# Notebook: an antibody Fv against a DUF4143 domain-containing protein

Target, a DUF4143 domain-containing protein from Cyclonatronum: MKKATPSQKKVLSQLIFIESFNTLMSETGLQRGELRDDLIQLINADFIHVFEPATFRQVYAYDSDRLDLFCFRATSRGLAQR

Starting antibody Fv, heavy then light chain: VH: EVQLVESGGGVVQPGRSLRLSCAASEFTDRLIVDHWVRQAPGKGLEWVALISLIGGVKYYADSVKGRFTISRDNSKNTLYLQMNSLRAEDTAVYYCARTEFDRIDPVDGMEVWGQGTTVTVSS VL: EIVMTQSPAFMSATPGDKVNISCKASQDISKALNWYQQKPGEAAIFIIQEASKRRPGISPRFSGSGYGTDFTLTINNIESEDAAYYFCLQNDKSPFTFGGGTKVEIK

Structure prediction before any mutation:
């Protein structure tokens, strides 16, 4: 992915600080499937990172169908796409 | 620094229910994870449950799953543990503890602890 | 669940000693290992995170090491105020699990 889509830019704007899947859904107005697909593409582009909410540690392996169990934060590269 | 104070302990018969509370002295805009940890008389520490304010995630020890429910009322800044179907082996001091996210010096463990509240389950 | 095995269960030390406490995990937890100190009748104090990172305010006499399954807490120049129970905790996977604890007494 060379450039973030408009929906992905909405997501990135919410990820200056670490945020949960549910907060992203409410703040962006995206439906669950739209948000999941945007997050997957943003993760694969290294525009956001994934964090375990119980310890705040970055994770590198996760079930992409259960992104609702995680939180996220934009990287410097991701923030530049806003 | 936030202080945590547990309450609601007591003596109850097996099969009964009890709800513990943990009041925090300060509100915070930081991300937190709240835990319950227990210690049976003369025994070691046992992690019981956590709730993360991120995503409403809850995890439980196998020994309490299905019987205990962790929850939080953010407007009252209070953590709860609902304990149903109590057993003699649930007899312990129950501590609440907190992990508070610090972006500069990330913390992944229980930095703040309460003083504990005692639960005794006996006939 | 991941079983954490601590040894020894009990030790007695003389002031100035170097003390090692072992914690072994039943599976690889990388460095997701905390150490806690608990004095009788008190709540625990968080001393080491991620196997080796000392918490602010904790004496440099405390250090931790290990990765994977074998971990060690070391207390250099042990002092009388270090008499306590010591517990490891893994936080790699829920449910989080404590080791059985090590009681340290000072002669």
């Amino acid at each position: 992915m060379k450039k973030a889509t408009p929906s992905q830019k909405k997501v990135l704007s919410q990820l200056i600080f670490i945020e949960s899947f549910n907060t992203l859904m409410s703040e962006t107005g995206l439906q669950r499937g739209e948000l999941r697909d945007d997050l997957i593409q943003l993760i694969n582009a290294d525009f956001i990172h994934v964090f375990e909410p119980a310890t705040f540690r970055q994770v590198y392996a996760y079930d992409s169908d259960r992104l609702d169990l995680f939180c996220f934060r934009a990287t410097s590269r991701g923030l530049a796409q806003r | 620094e936030v202080q945590l104070v547990e309450s609601g302990g007591g003596v109850v018969q097996p099969g009964r229910s009890l709800r513990l509370s943990c009041a925090a002295s300060e509100f915070t805009d930081r991300l937190i994870v709240d835990h319950w940890v227990r210690q049976a008389p003369g025994k070691g520490l046992e992690w019981v449950a956590l709730i993360s304010l991120i995503g409403g995630v809850k995890y439980y020890a196998d020994s309490v799953k299905g019987r205990f429910t962790i929850s939080r009322d953010n407007s009252k800044n209070t953590l709860y543990l609902q304990m149903n179907s109590l057993r003699a082996e649930d007899t312990a001091v129950y501590y609440c503890a907190r992990t508070e996210f610090d972006r500069i010096d990330p913390v992944d463990g229980m930095e703040v602890w309460g003083q504990g509240t005692t639960v005794t389950v006996s006939s | 669940e991941i079983v954490m095995t601590q040894s020894p269960a009990f030790m007695s030390a003389t002031p100035g000693d170097k003390v090692n406490i072992s914690c072994k995990a039943s599976q690889d937890i990388s460095k997701a290992l905390n150490w806690y100190q608990q004095k009788p009748g008190e709540a625990a104090i968080f001393i080491i995170q991620e196997a080796s990172k000392r918490r602010p305010g904790i004496s440099p006499r405390f250090s931790g090491s290990g990765y994977g399954t074998d971990f060690t807490l070391t207390i250099n120049n042990i002092e009388s105020e270090d008499a306590a129970y010591y517990f490891c905790l893994q936080n790699d996977k829920s449910p989080f699990t404590f080791g059985g604890g090590t009681k340290v007494e000072i002669k």

Every structure and every change in binding below was computed by a structure prediction model; nothing was measured in the lab. Residues are numbered sequentially along each chain; H: and L: mark the binder's heavy and light chains, and residues called "target" belong to the antigen.

## 1. H:L50P

The first replacement was H:L50P, in CDR-H2. In the parent, here the starting design, H:Leu50 rested against target Ala54, a small nonpolar residue in a loop.

The way I see it, H:L50P was a predicted loss for binding. The model gave H:Pro50 no placement reliable enough to read contacts from, so the leucine's contact with Ala54 could not be shown to survive. A likely reason is that proline's rigid ring restrains the loop and offers a different nonpolar shape from leucine's flexible side chain. The parent was kept.

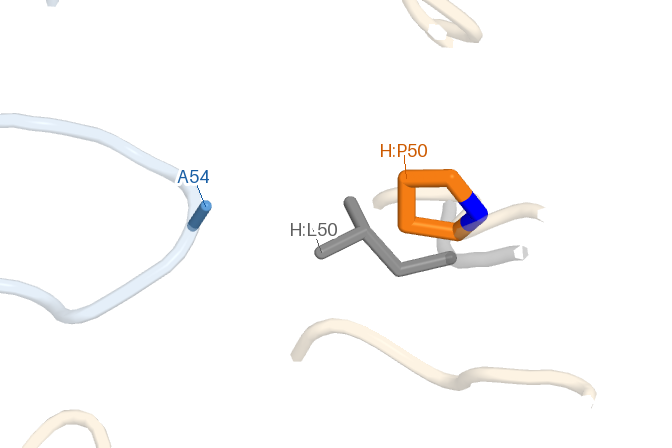
Close-up of H:L50P laid onto the earlier design's pose, with the old side chain in gray, the new one in orange and target Ala54 in blue. Here and below, any dashes link polar atoms that lie close in one sampled model; the text follows the consensus of the predictions, so the two can differ.

## 2. H:S52A

Next came H:S52A, also in CDR-H2. The side chain of H:Ser52 hydrogen-bonded to the backbone of target Pro53 and also lay against that proline.

For the H:S52A variant, the predicted binding affinity improved. H:Ala52 kept its contact with Pro53 but, having no hydroxyl, gave up the hydrogen bond. Nearby, H:Ile54 lost its contact with target Phe56. The gain therefore came despite two lost contacts. One plausible reading is that a small nonpolar side chain suits the surface of Pro53 better than a polar one that must shed water to fit there. This mutant became the new parent.

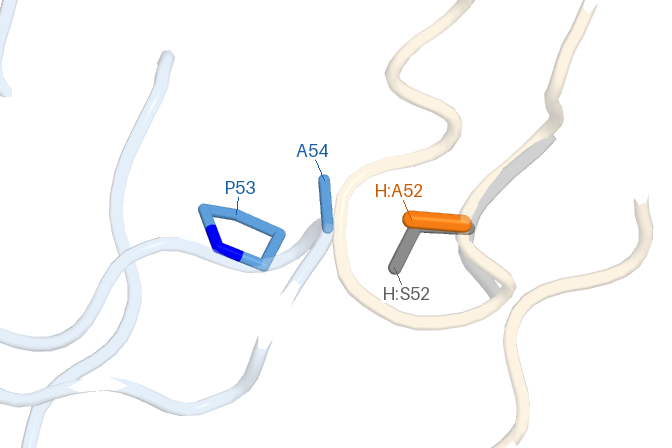
Close-up of H:S52A, with target Pro53 and Ala54.

## 3. L:F96L

Attention moved to the light chain with L:F96L, in CDR-L3. In the parent, L:Phe96 made only light contact with target Ala54 and Thr55.

Honestly, the L:F96L mutant looked like a large step backward in the predictions. No trustworthy position emerged for L:Leu96, so its contacts could not be compared directly. The replacement stayed nonpolar but lost the flat aromatic ring, which suggests that the ring mattered more than its slight target contact implied. The parent was unchanged.

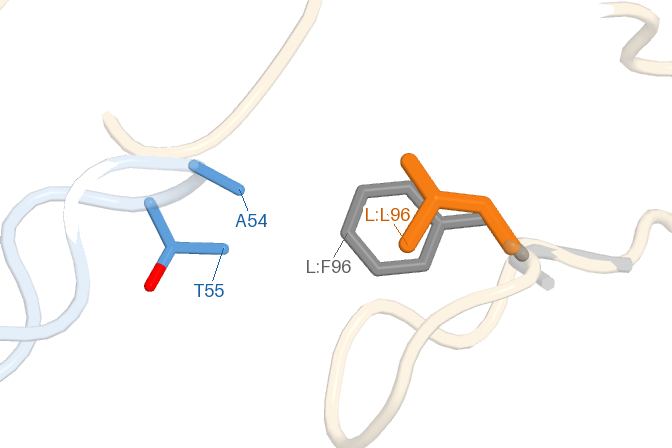
Close-up of L:F96L laid onto the earlier design's pose, with target Ala54 and Thr55.

## 4. H:D108A

The replacement H:D108A removed a charge from CDR-H3. H:Asp108 touched target Thr55 and formed a salt bridge with target Arg57.

What H:D108A did, basically, was leave predicted binding about as it was. H:Ala108 had no lasting contact with the target, so both of the aspartate's interactions were gone. In the same model, however, L:Glu50 formed a salt bridge with Arg57. That new pairing may have made up for the lost one, since either acid can balance the arginine's positive charge. With no clear gain, the parent kept H:Asp108.

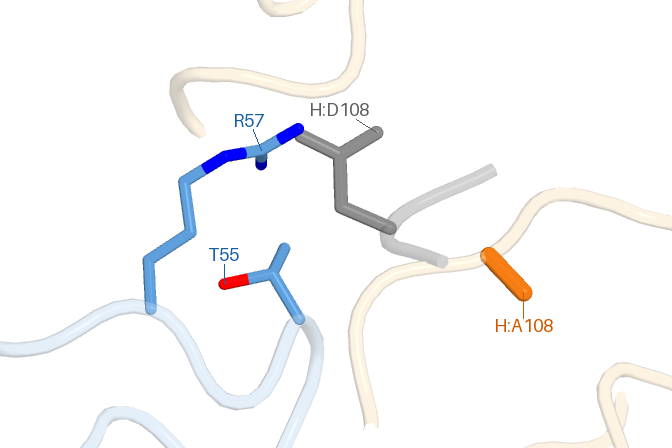
Close-up of H:D108A, with target Thr55 and Arg57.

## 5. H:V33I

H:V33I added one carbon to a branched nonpolar side chain in CDR-H1. H:Val33 sat against target Ala54 and Phe56.

If H:V33I was made, binding to the target was predicted to be poorer. The model did not settle on a dependable pose for H:Ile33. Both residues are nonpolar, so polarity cannot account for the drop; the extra bulk may simply have fitted less well. The contacts themselves do not settle the matter. The parent stayed as it was.

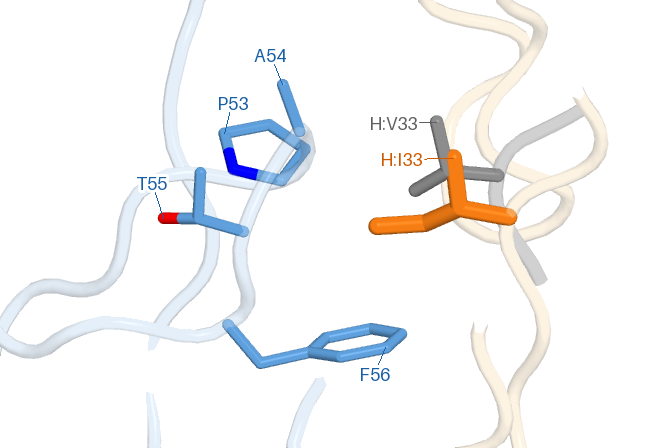
Close-up of H:V33I, with target Pro53, Ala54, Thr55 and Phe56.

## 6. H:V57P/L:N91S

Two replacements were made together: H:V57P in CDR-H2 and L:N91S in CDR-L3. H:Val57 lay against target Pro53. L:Asn91 touched target Thr55 and hydrogen-bonded to target Arg57 through both its backbone and its side chain.

Under H:V57P/L:N91S, binding to the target was predicted to be far worse. Neither new residue was placed with confidence, so the fate of the old contacts is uncertain. Serine is shorter than asparagine and may not have replaced its interactions with Arg57, but the proline could equally have done the damage. The pair cannot be separated here. The parent was retained.

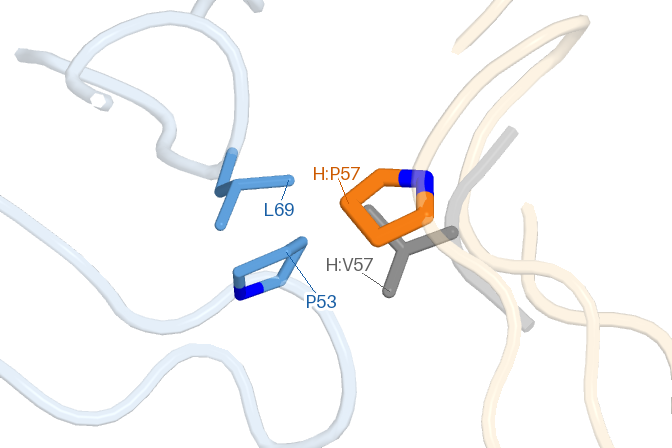
Close-up of H:V57P, with target Pro53 and Leu69.

## 7. H:L50F/L:N91A

This double mutant returned to two earlier positions with H:L50F and L:N91A. As before, H:Leu50 met target Ala54, while L:Asn91 touched Thr55 and made backbone and side-chain hydrogen bonds to Arg57.

The way I see it, H:L50F/L:N91A was a large predicted loss for binding. Again, the model offered no firm position for either replacement. Alanine cannot make a side-chain hydrogen bond to Arg57, which may have contributed; the bulkier phenylalanine opposite small Ala54 is another possible cause. No single replacement can be blamed, and the parent carried on.

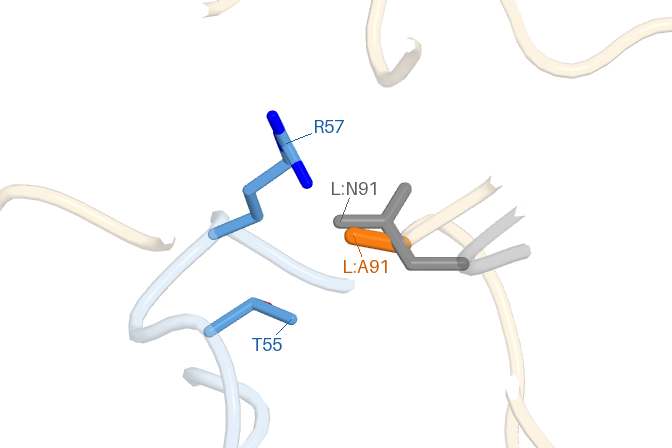
Close-up of L:N91A, with target Thr55 and Arg57.

## 8. H:Y59K

H:Y59K exchanged an aromatic side chain in CDR-H2 for a flexible, positively charged one. H:Tyr59 brushed target Glu52 and Ala54.

For the H:Y59K variant, the predicted binding affinity declined. On charge alone, a lysine near Glu52 might have seemed promising, yet no well-defined contact appeared for H:Lys59. Losing the tyrosine's aromatic surface may have cost more than the new charge returned, although the slight contacts in the parent do not prove it. The parent remained in place.

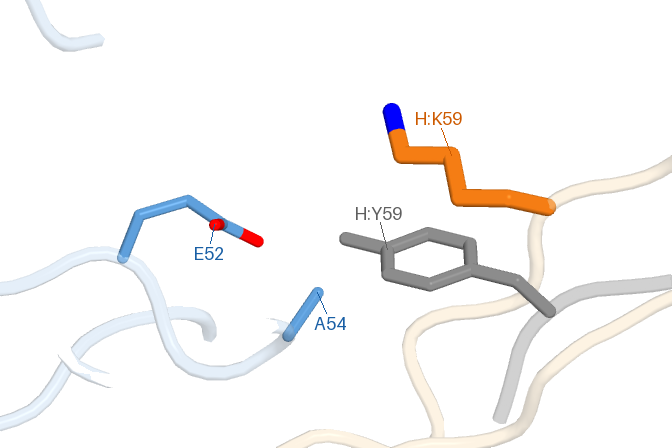
Close-up of H:Y59K, with target Glu52 and Ala54.

## 9. H:G55V/L:N91D

Another pair followed: H:G55V in CDR-H2 and L:N91D in CDR-L3. H:Gly55 only grazed target Ser20 and Asn22. L:Asn91 still touched Thr55 and held Arg57 through backbone and side-chain hydrogen bonds.

Honestly, the H:G55V/L:N91D mutant looked like an improvement in the predictions. H:Val55 now covered part of target Pro53 and Leu69. L:Asp91 kept the backbone hydrogen bond to Arg57 and added a salt bridge, though its contact with Thr55 was not seen in this model. H:Tyr59 gained contact with Glu52, while H:Ile54 lost Ser20. Added nonpolar surface and a favorable charge pairing both fit the gain, but their shares are unknown. Both replacements passed into the new parent.

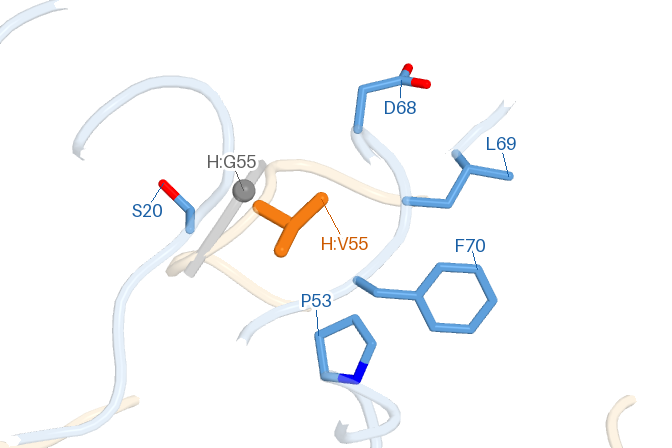
Close-up of H:G55V, with target Ser20, Pro53, Asp68, Leu69 and Phe70.

## 10. H:L31I/H:I54T

Two heavy-chain replacements were combined: H:L31I in CDR-H1 and H:I54T in CDR-H2. In the parent, H:Leu31 lay against target Phe56, and H:Ile54 contacted target Glu19 and Phe56.

What H:L31I/H:I54T did, basically, was reduce predicted binding by a large margin. H:Ile31 preserved the contact with Phe56. H:Thr54 did not: it only skimmed Ser20. H:Phe101 picked up Ala54, evidently without rescuing the mutant. The contacts point toward position 54, where a smaller, more polar side chain replaced a nonpolar one, but the two effects were never isolated. The parent was left alone.

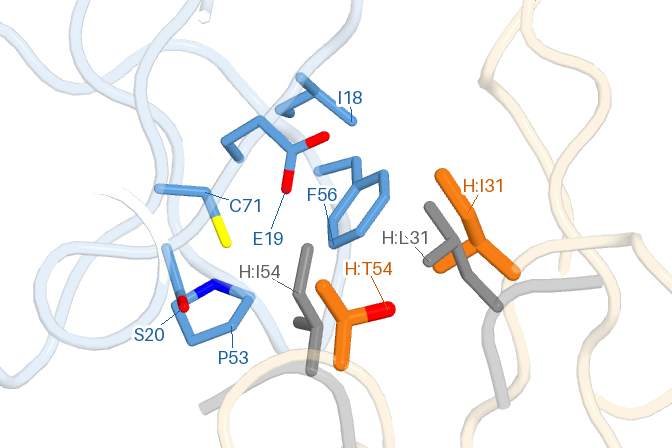
Close-up of H:I54T and H:L31I, with target Ile18, Glu19, Ser20, Pro53, Phe56 and Cys71.

## 11. H:V107E

H:V107E placed a negative charge in CDR-H3. H:Val107 had no lasting contact with the target.

If H:V107E was made, binding to the target was predicted to be better. H:Glu107 did not reach the target either. Elsewhere, the backbone of H:Ile54 gained a hydrogen bond to Ser20, while H:Val57 lost its contact with Pro53 and H:Tyr59 lost both a hydrogen bond and packing with Glu52. These mixed changes do not explain the gain, and no direct role can be assigned to the glutamate. The mutant nevertheless became the new parent.

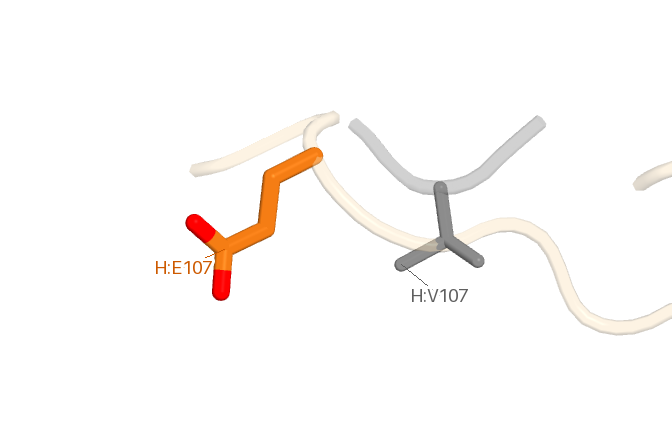
Close-up of H:V107E, with the old binder laid onto the new pose and no target residue close enough to be drawn.

## 12. H:R103W

H:R103W replaced a charged CDR-H3 residue with a large aromatic one. In the parent, H:Arg103 formed a salt bridge with target Glu19.

Under H:R103W, binding to the target was predicted to be worse. H:Trp103 settled against target Ile18, a reasonable nonpolar partner, but it could not pair with the charge on Glu19. The likely inference is that the new packing did not repay the lost salt bridge. H:Arg103 stayed in the parent.

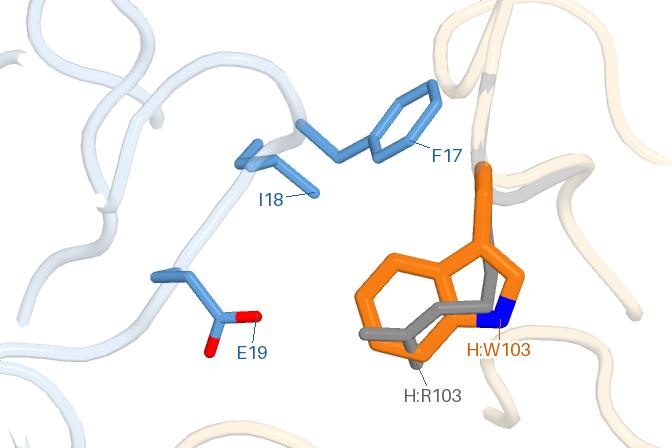
Close-up of H:R103W, with target Phe17, Ile18 and Glu19.

## 13. L:A32W

L:A32W introduced a large aromatic side chain in CDR-L1. L:Ala32 had made only marginal contact with target Arg57.

The way I see it, L:A32W was close to a non-event for predicted binding. L:Trp32 did lie more fully against Arg57. In exchange, L:Glu50 lost its salt bridge with that arginine, and L:Asp91 and L:Phe96 both lost contact with Thr55. The new aromatic contact was probably offset by these losses. The parent did not change.

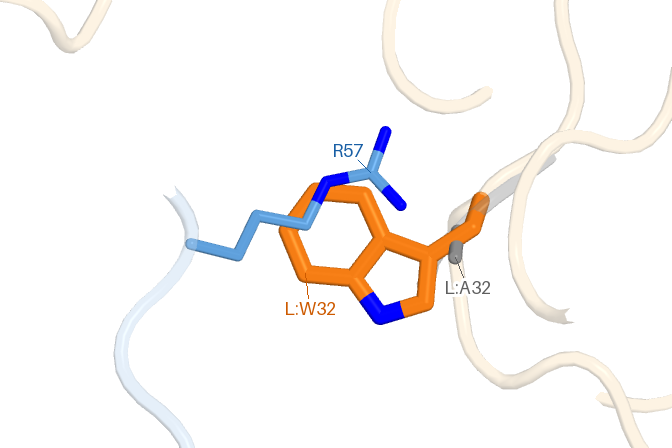
Close-up of L:A32W, with target Arg57.

## 14. H:L53V

H:L53V shortened a nonpolar side chain in CDR-H2. H:Leu53 had no lasting target contact.

For the H:L53V variant, the predicted binding affinity held roughly steady. H:Val53 made no lasting contact either. Around it, H:Ile54 gained Cys71 but lost its backbone hydrogen bond to Ser20; H:Arg103 gained a backbone-to-backbone hydrogen bond with Ile18, which H:Pro106 also touched. A similar nonpolar residue away from the target would be expected to matter little. The parent was kept.

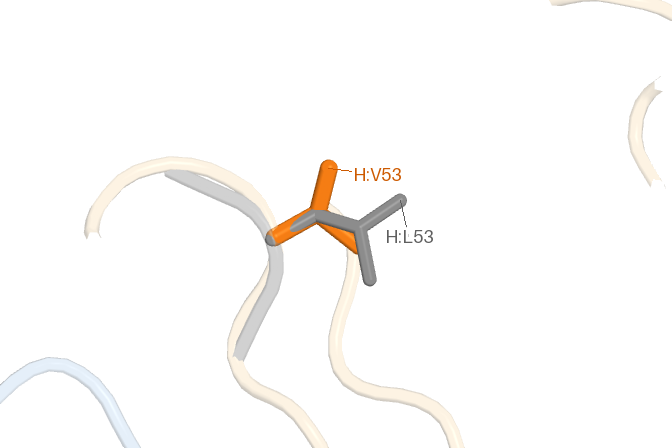
Close-up of H:L53V, with no target residue close enough to be drawn.

## 15. L:F96Y

L:F96Y added a hydroxyl to the aromatic ring in CDR-L3. L:Phe96 lay against target Thr55.

Honestly, the L:F96Y mutant looked like a wash in the predictions. L:Tyr96 had weaker contact with Thr55 and just reached Ala54, while H:Ile54 gained Cys71. Keeping an aromatic ring probably explains why this change was tolerated when leucine at the same position was not. L:Phe96 remained in the parent.

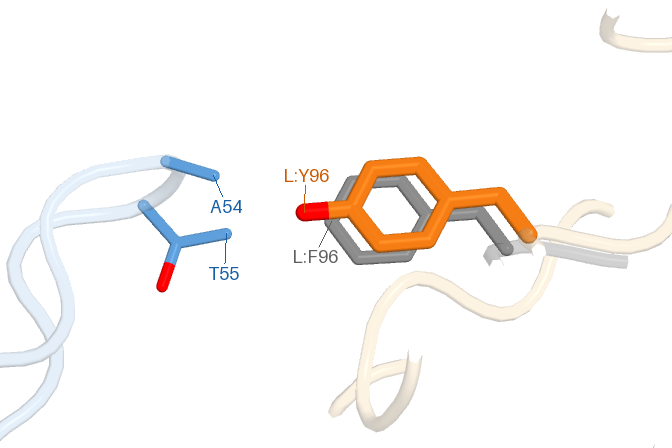
Close-up of L:F96Y, with target Ala54 and Thr55.

## The final design

The best design was the H:V107E mutant, which also carried H:S52A, H:G55V and L:N91D. Its binding was predicted to be far better than the starting design's.

Final antibody Fv, heavy then light chain: VH: EVQLVESGGGVVQPGRSLRLSCAASEFTDRLIVDHWVRQAPGKGLEWVALIALIVGVKYYADSVKGRFTISRDNSKNTLYLQMNSLRAEDTAVYYCARTEFDRIDPEDGMEVWGQGTTVTVSS VL: EIVMTQSPAFMSATPGDKVNISCKASQDISKALNWYQQKPGEAAIFIIQEASKRRPGISPRFSGSGYGTDFTLTINNIESEDAAYYFCLQDDKSPFTFGGGTKVEIK

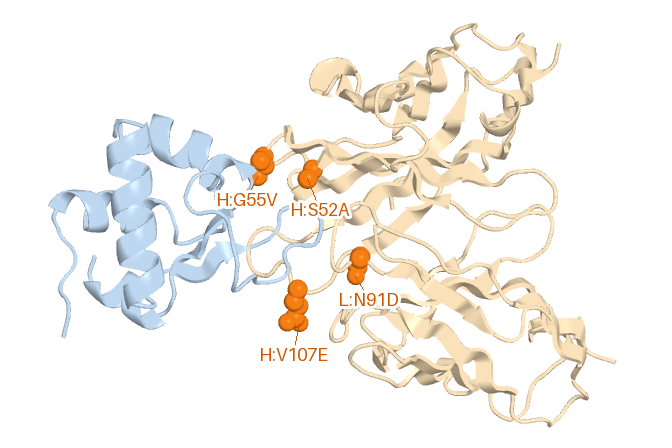
The whole final complex, with the target in pale blue, the binder in pale orange and the side chains that differ from the start as orange spheres.

## What this target wants from a binder

The predictions favor a mostly nonpolar CDR-H2 against the target's Pro53–Phe56 loop and its surroundings. Alanine is favored at H:52. Leucine is the safest choice at H:50: proline alone was unfavorable, and phenylalanine appeared only in a poor double mutant. Valine at H:55 and isoleucine at H:54 also fit this pattern, though both were tested only in pairs. At H:33, valine is preferred to isoleucine, and at H:59, tyrosine to lysine.

Charge should answer charge. Target Arg57 favors acidic partners, with L:Asp91 and L:Glu50 both pairing with it in the final model. Asparagine at L:91 was workable, while serine and alanine occurred only in poor double mutants. H:Asp108 proved dispensable when tested, so one particular acid need not carry the whole job. On the other side, H:Arg103 suits target Glu19, and tryptophan was a poor substitute.

At L:96, the predictions favor an aromatic ring, either phenylalanine or tyrosine, and disfavor leucine. Extra aromatic bulk at L:32 brought no clear benefit. Glutamate at H:107 is favored too, but without a contact to explain it, that is a result to keep rather than a rule to generalize.